# Designing a nanobody for a helical site on a Loktanella DUF3572 protein

A binder at this site has to fit a surface where nonpolar side chains lie among charged and polar ones. Covering the former keeps them away from water, while burying the latter without a partner carries a cost. The target is a DUF3572 domain-containing protein from an unclassified Loktanella, possibly one domain of it, and the binder is a nanobody of 116 residues.

Target sequence: MTPEYAEIIALQALAHVVADQDLSAAFMGPNGLSAGDMRAGATDPAFLAALLEFLCQRDDWVMAFCDAHGHAYEVPMQARYSLPGNEEVSWT

Starting nanobody: QVQLQESGGGLVQAGGSLRLSCVASGRTSTGTLDVWFRQAPGKERKFVAAIYKGNIIYAESVKGRFTISRDNAKNTVHLQMNSLKPEDTAVYYCHSIDFGPFSIYWGKGTQVTVSS

A model of the two together, with the target as the first chain:
């Protein structure tokens, strides 16, 4: 998946999370995020990667997103690792 | 309340051009992510082009041939498709995400058929 496609998937996921009261509470509340922070995150690949990682914590969240957007269920995780600037190195 | 309506699809010969339009009714926001997707028979829906706050992204297969644009005054997104190929044959969907209320919209699709 290209970085450009991954960014669009992540933006779709961002909108999906904010529109769902349960998902928005689970993501925004613990992280102290406002609606303004979510809008600012739309241009930040690291923020988008974190959002996709959050969405992928549960299979039912992934399936609901993908069903609503016509995506295969592996697409959000593929996008997570295809975003520009994403570090996949395993050392610390 | 917000509805997206695609228009401009049809049958065209290879090398020809079409201009798709997507009109958003019932929407007052201008800060939307607007996307064109297409779906060929028996295939997955695939990204074509997107526009968000002046940023534009194209799928590699359409770069240099397709141009996305947005007319904020009319709440309309356009896709100018030039140098059309038979592999561009698909149902084209407009898709809009309004980050203000965080609402997601899909159009019903418009058929584009490119004959050789």
């Amino acid at each position: 998946m290209t970085p450009e496609y991954a960014e669009i998937i992540a933006l779709q996921a961002l909108a999906h999370v904010v529109a769902d009261q349960d998902l928005s509470a689970a993501f925004m509340g613990p992280n102290g995020l406002s609606a303004g922070d979510m809008r600012a995150g739309a241009t930040d690949p690291a923020f988008l990667a974190a959002l996709l990682e959050f969405l992928c914590q549960r299979d039912d969240w992934v399936m609901a997103f993908c069903d609503a957007h016509g995506h295969a269920y592996e697409v959000p995780m593929q996008a997570r690792y295809s975003l520009p600037g994403n570090e996949e190195v395993s050392w610390t | 309340q917000v509805q997206l309506q695609e228009s401009g699809g049809g049958l065209v010969q290879a090398g020809g051009s079409l201009r798709l339009s997507c009109v958003a009714s019932g929407r007052t926001s201008t800060g939307t992510l607007d996307v064109w997707f297409r779906q060929a028979p028996g295939k997955e829906r695939k990204f074509v082009a997107a526009i968000y706050k002046g940023n534009i992204i194209y799928a590699e297969s359409v770069k240099g041939r397709f141009t996305i644009s947005r007319d904020n005054a009319k709440n309309t997104v356009h896709l100018q498709m030039n140098s059309l190929k038979p592999e561009d044959t698909a149902v084209y969907y407009c898709h809009s995400i309004d980050f203000g209320p965080f609402s997601i919209y899909w159009g019903k699709g418009t058929q584009v058929t490119v004959s050789s």

Residues are numbered sequentially along each chain, without an antibody numbering scheme. All structures and changes in binding come from computation, not experiment. Each step mutates the working design, meaning the best nanobody so far, and mutations carry forward only where stated.

## Step 1. I104E

Ile104, in the binder's CDR3, rests against target Ala15. With glutamate here, the nanobody is predicted to bind much more tightly, and it becomes the working design.

Glu104 only grazes target Ala15 and Ala19, which does not explain the gain. Hydrogen bonds appear elsewhere: binder Arg45 to the backbone of target Ala68, binder Asn55 to target Glu7, and between the backbones of binder Phe47 and target Gly70. The benefit may come from how the whole interface settles.

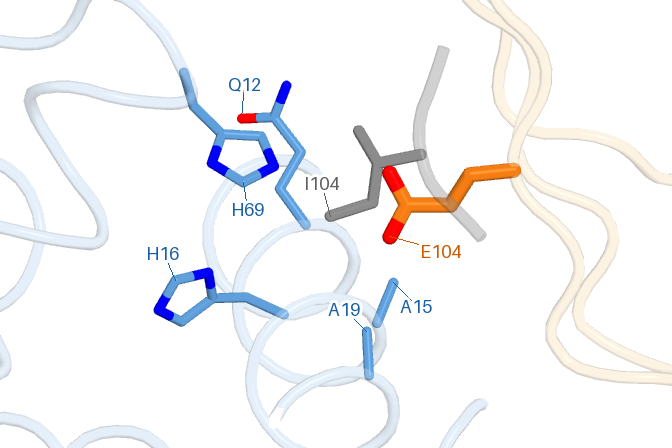
I104E beside target Gln12, Ala15, His16, Ala19 and His69, with the old side chain gray, the new one orange and target residues blue. Here and below, any dashes link polar atoms that lie close in one sampled model; only those that persist from model to model count as bonds in the text.

## Step 2. G31R + I57G

Gly31 in CDR1 has no steady contact, while Ile57 in CDR2 lies against target Tyr5 and Ile8. Predicted affinity is higher, and both mutations are kept.

Arg31 forms a hydrogen bond to the backbone of target Arg39, and Gly57 retains only faint contact with its old partners. Binder Phe47 gains contact with target Tyr5, while binder Tyr52 leaves target Ile8. Either the new bond or the freed space could be responsible.

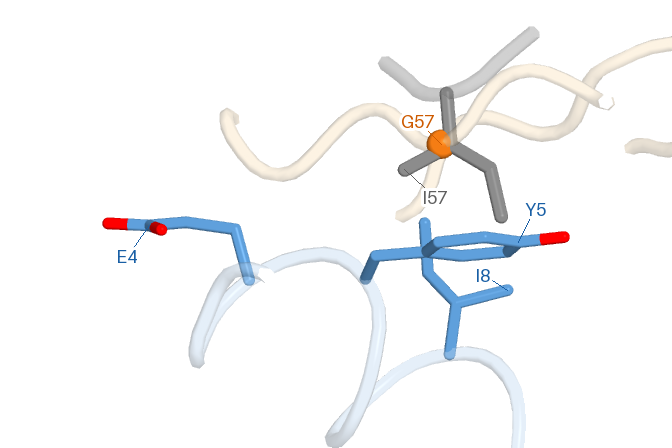
I57G with target Glu4, Tyr5 and Ile8.

## Step 3. L33S + G100Q

Leu33 in CDR1 nestles among target Ile8, Leu11 and Gln12, and Gly100 in CDR3 brushes target Arg39. The variant is predicted to bind much more weakly than the working design.

No reliable complex emerges, so the new contacts are unknown. A small, polar serine plausibly leaves the nonpolar patch poorly covered, though the glutamine may contribute.

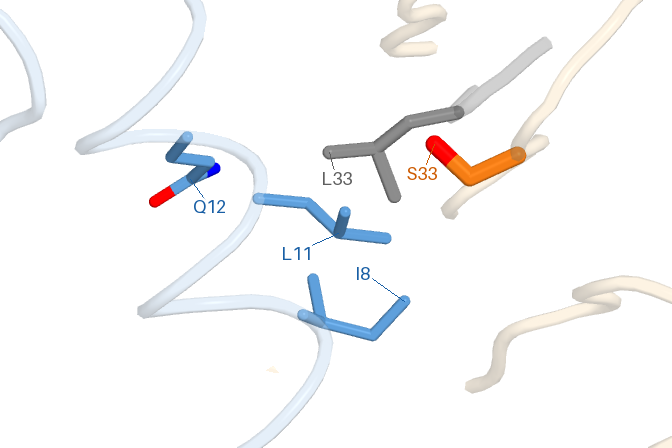
L33S with target Ile8, Leu11 and Gln12.

## Step 4. R31G + A50S

Binder Arg31 bonds to the backbone of target Arg39, and Ala50 in CDR2 sits against target Ile8. This pair lowers predicted affinity.

Gly31 has no lasting partner, Ser50 still meets Ile8, and the nanobody shifts. CDR3 gains contacts with target Gln12 and Arg39, but binder Leu33, Phe37 and Arg45 lose theirs with target Gln12, His69 and Ala68, respectively. Losing the Arg31 bond and placing a hydroxyl beside isoleucine are both possible costs.

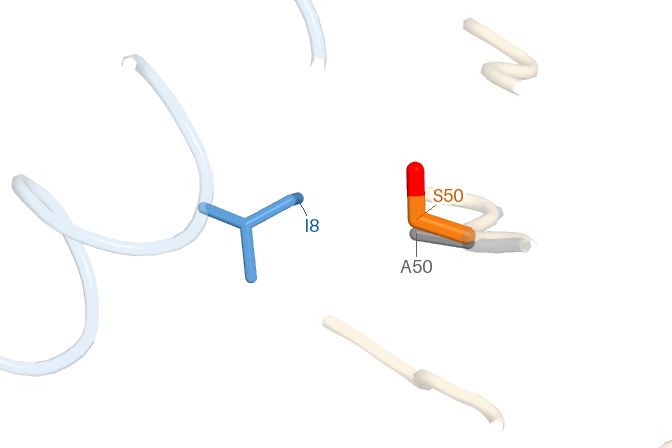
A50S at target Ile8, with the old binder laid onto the new pose.

## Step 5. L33W + Y58I

Binder Leu33 contacts target Ile8, Leu11 and Gln12, whereas Tyr58 in CDR2 just reaches target Tyr5. Predicted affinity is far lower after these mutations.

The nanobody cannot be placed with confidence. Tryptophan may be too bulky for the space that leucine fills, although its effect cannot be separated from that of Y58I.

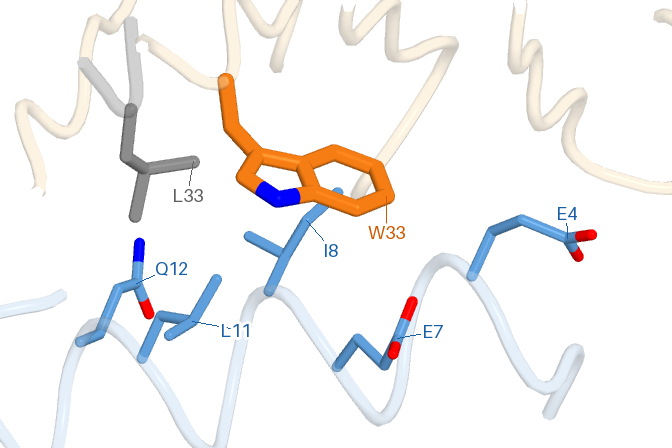
L33W among target Glu4, Glu7, Ile8, Leu11 and Gln12.

## Step 6. Y52M + F99V

Tyr52 in CDR2 leans on target Leu11, and Phe99 in CDR3 covers target Leu11, Leu14 and Ala42. The resulting nanobody is predicted to bind far more weakly.

Met52 keeps the Leu11 contact, but Val99 only skims Ala42. Binder Phe102 picks up target Ala15. Valine is probably too short to reach the target leucines, though methionine may also fit less well than a ring.

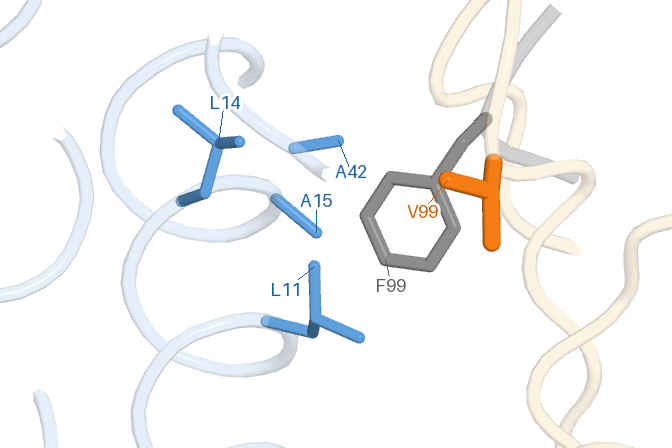
F99V with target Leu11, Leu14, Ala15 and Ala42.

## Step 7. L33G + Y52Q

Binder Leu33 and Tyr52 both touch target Leu11, and Leu33 also meets target Ile8 and Gln12. Replacing them leaves predicted affinity much lower.

The modelled complex is too uncertain to read. Both mutations remove nonpolar surface from around Leu11, which is a likely reason for the loss.

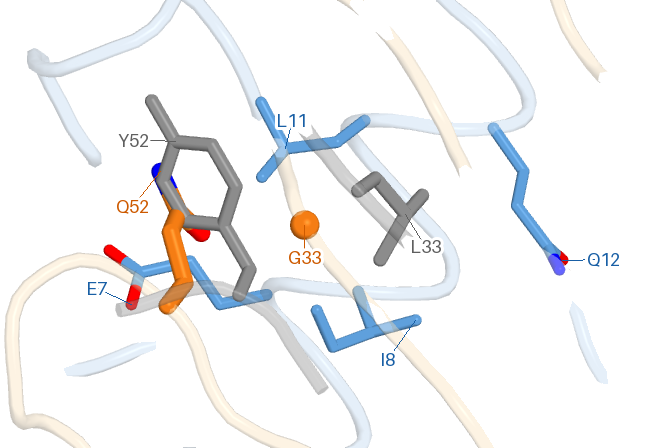
L33G + Y52Q near target Glu7, Ile8, Leu11 and Gln12.

## Step 8. N55L + G100S

Asn55 in CDR2 lies against target Glu4 and hydrogen-bonds to target Glu7, while binder Gly100 lightly touches target Arg39. Predicted affinity is about the same, so the working design stands.

Leu55 contacts target Glu4, Glu7 and Ile8, and binder Phe47 also gains Ile8. Ser100 stays at the edge of Arg39. Added packing may offset the lost hydrogen bond.

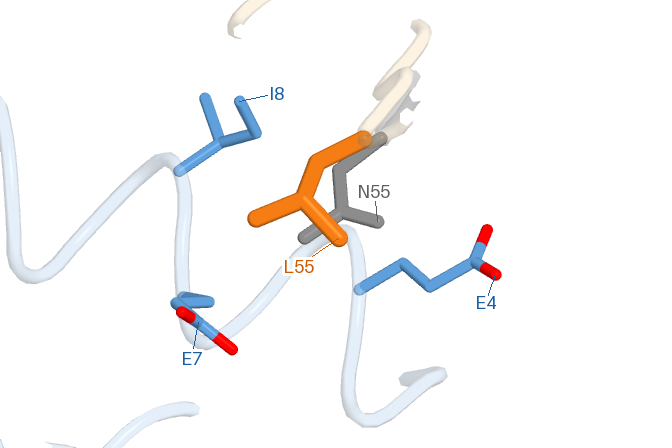
N55L with target Glu4, Glu7 and Ile8.

## Step 9. K53R

Lys53 in CDR2 makes no sustained contact with the target. Arginine leaves predicted affinity essentially unchanged and is not adopted at this step.

Arg53 just reaches target Thr43. Exchanging one positive side chain for another at the rim probably changes too little to matter.

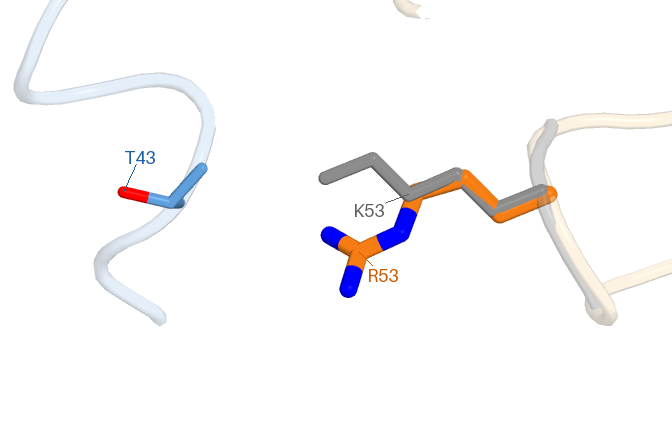
K53R beside target Thr43.

## Step 10. Y52F + A59P

In CDR2, Tyr52 rests on target Leu11 and Ala59 grazes target Tyr5. The variant is predicted to bind more tightly and becomes the working design.

Phe52 and Pro59 keep the same partners, so the contacts do not explain the gain. Removing a hydroxyl may suit the nonpolar surroundings of Leu11, or proline may steady the binder's backbone.

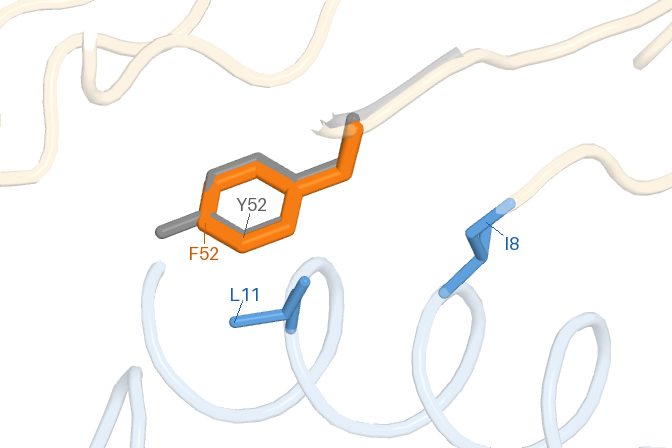
Y52F with target Ile8 and Leu11.

## Step 11. F102Q

Phe102 in CDR3 spans target Leu14, Ala15, Val18, Met38 and Arg39. With glutamine in its place, predicted affinity is lower.

Gln102 retains Val18 and Arg39 and forms a hydrogen bond to the Met38 backbone, but gives up Leu14 and Ala15. As the only mutation, it accounts for the loss: the polar bond apparently cannot replace the ring's broad nonpolar contact.

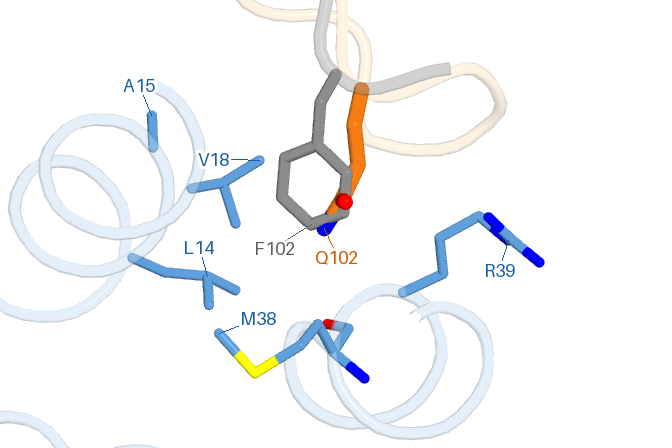
F102Q among target Leu14, Ala15, Val18, Met38 and Arg39.

## Step 12. G100R + F102N

Binder Gly100 sits at the edge of target Arg39, next to the patch covered by binder Phe102. This nanobody is predicted to bind much more weakly.

Asn102 reaches only target Val18, and Arg100 presses against Arg39, bringing positive charges together. Lost packing and charge repulsion probably add up.

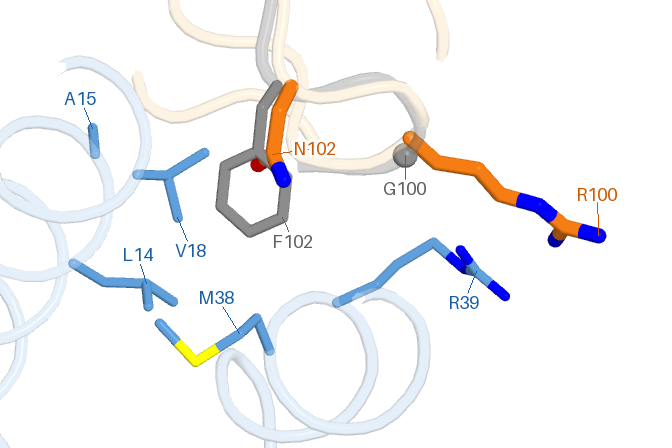
G100R + F102N with target Leu14, Ala15, Val18, Met38 and Arg39.

## Step 13. Y58R + P59Q

Binder Tyr58 and Pro59 each make only glancing contact with target Tyr5. Predicted affinity hardly moves, and the working design is retained.

Arg58 and Gln59 touch Tyr5 just as lightly. These positions seem peripheral enough to accept quite different chemistry.

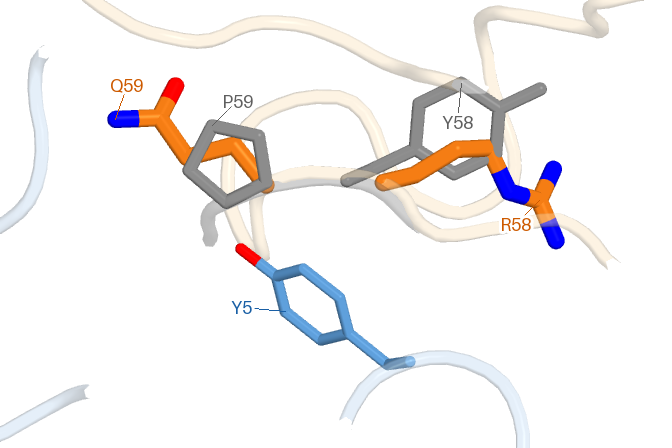
Y58R + P59Q beside target Tyr5.

## Step 14. F99G + F102L

Binder Phe99 covers target Leu11, Leu14, Ala15 and Ala42, and binder Phe102 extends that cover to target Val18, Met38 and Arg39. Predicted affinity is far lower with both replaced.

Gly99 has no steady contact, and Leu102 keeps only Leu14 and Arg39. Binder Glu104 settles against target Ala15, but binder Leu33 and Phe47 lose target Gln12. The smaller residues likely leave much of the nonpolar patch uncovered.

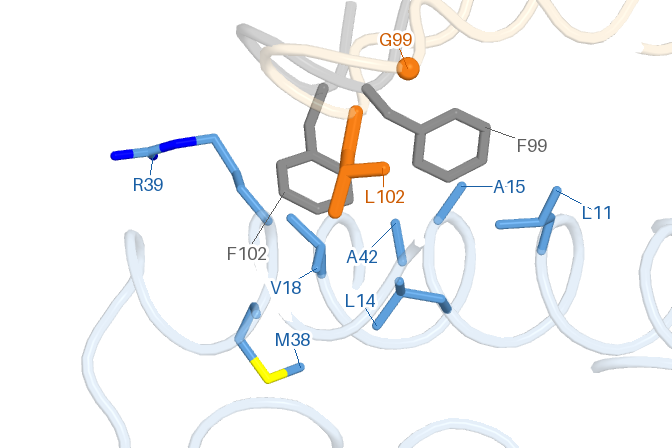
F99G + F102L with target Leu11, Leu14, Ala15, Val18, Met38, Arg39 and Ala42.

## Step 15. F99L

Binder Phe99 lies across target Leu11, Leu14, Ala15 and Ala42. The leucine variant is predicted to bind about as tightly as the working design, which keeps phenylalanine.

Leu99 holds only Leu11, and binder Phe47 loses target Gln12, so the contacts alone would suggest a cost. A ring appears dispensable here, perhaps provided that a nonpolar side chain still reaches Leu11, as valine in step 6 does not.

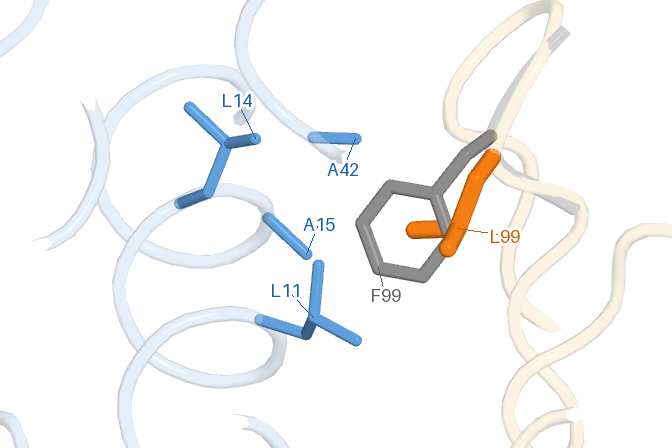
F99L with target Leu11, Leu14, Ala15 and Ala42.

## Step 16. L33W + F99D

Binder Leu33 touches target Ile8, Leu11 and Gln12, while binder Phe99 touches target Leu11, Leu14, Ala15 and Ala42. Together, the mutations make predicted affinity much lower.

The nanobody moves, with Trp33 meeting Leu11 and Ala42 and Asp99 merely brushing target Arg39. Binder Val35 gains target Ile8, and binder Glu44 and Arg45 bond to the target backbone, but binder Phe37 and Phe47 lose contacts. Extra bulk at one position and a charge facing nonpolar surface at the other plausibly disturb the fit.

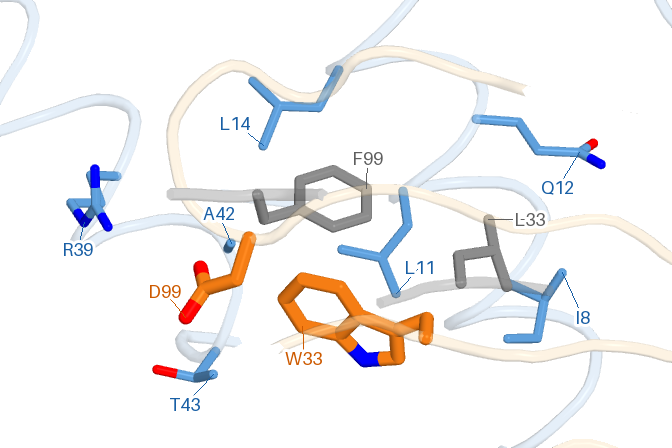
L33W + F99D with target Ile8, Leu11, Gln12, Leu14, Arg39, Ala42 and Thr43.

## Step 17. I97V

Ile97 in CDR3 sits against target Ala15. Valine brings no appreciable change in predicted affinity and is not carried forward.

Val97 maintains the contact, suggesting that the extra carbon of isoleucine adds little.

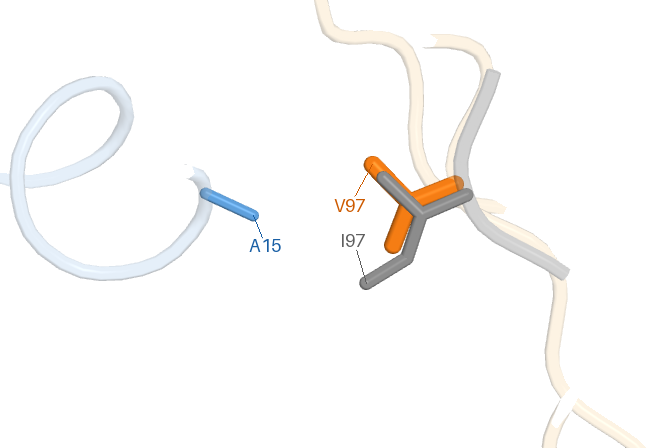
I97V at target Ala15.

## Step 18. K53R + N55K

Binder Lys53 now grazes target Thr43, and binder Asn55 contacts target Glu4 while hydrogen-bonding to target Glu7. Predicted affinity is higher, and both mutations enter the working design.

Lys55 lies along Glu4 and Glu7 and forms a salt bridge with Glu7, whereas Arg53 remains marginal. K53R alone makes no difference in step 9, on an earlier background, so the positive charge beside these glutamates is the likely source of the gain.

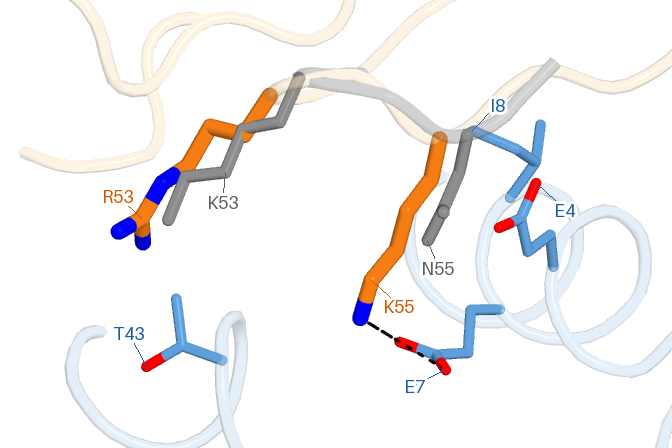
K53R + N55K with target Glu4, Glu7, Ile8 and Thr43.

## Step 19. T30D + I56T

Thr30 in CDR1 has no steady partner, and Ile56 in CDR2 skims target Glu4, Tyr5 and Ile8. Predicted affinity stays about level, and neither mutation is kept.

Asp30 remains out of contact, and Thr56 skims the same residues. Neither side chain appears to contribute much to the interface.

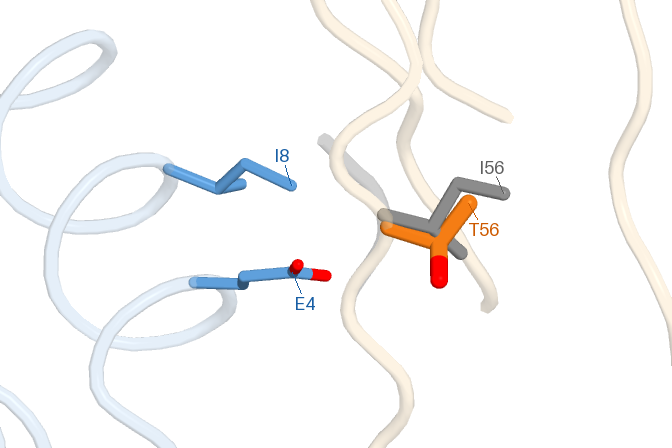
I56T near target Glu4 and Ile8.

## The final design

The best design is the one from step 18, carrying G31R + Y52F + K53R + N55K + I57G + A59P + I104E. It is predicted to bind much more tightly than the starting nanobody, and its interface is modelled with confidence.

Final sequence: QVQLQESGGGLVQAGGSLRLSCVASGRTSTRTLDVWFRQAPGKERKFVAAIFRGKIGYPESVKGRFTISRDNAKNTVHLQMNSLKPEDTAVYYCHSIDFGPFSEYWGKGTQVTVSS

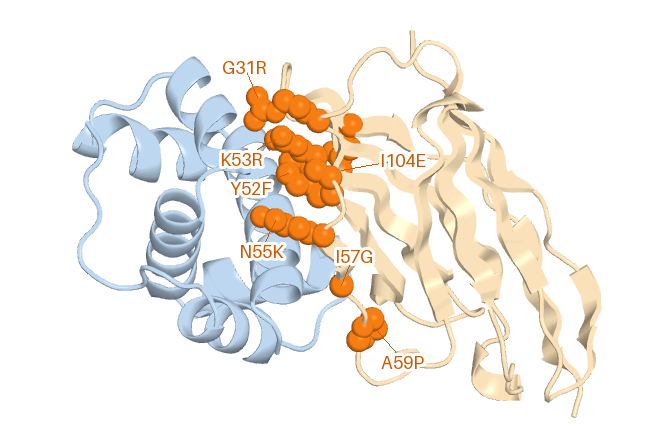
The final complex, with the target pale blue, the binder pale orange and side chains that differ from the start as orange spheres.

## What this target wants from a binder

The predictions favor nonpolar cover over target Ile8, Leu11, Leu14, Ala15 and Val18. On the binder, that means leucine at 33, phenylalanine at 52 and 102, phenylalanine or leucine at 99, and isoleucine or valine at 97. The case for Phe102 includes a single mutation, whereas positions 33 and 52 are only changed in pairs. Binder Ala50 adds contact with target Ile8, and framework Phe37 and Phe47, neither of them varied, extend the interface to target His69, Gly70 and His71.

Around this core, the predictions favor lysine at binder position 55, facing target Glu4 and Glu7. They also favor arginine at 31, bonded to the backbone of target Arg39, together with glycine at 57. Glutamate at 104 brings a large predicted gain that its own contacts do not explain. Binder positions 30, 53, 56, 58 and 59 appear tolerant of the changes tried.

The changes to avoid in the binder are polar replacements for Phe102 and, on the evidence of paired mutations, much smaller or bulkier residues at 33, short or acidic residues at 99, and a positive charge at 100 beside target Arg39.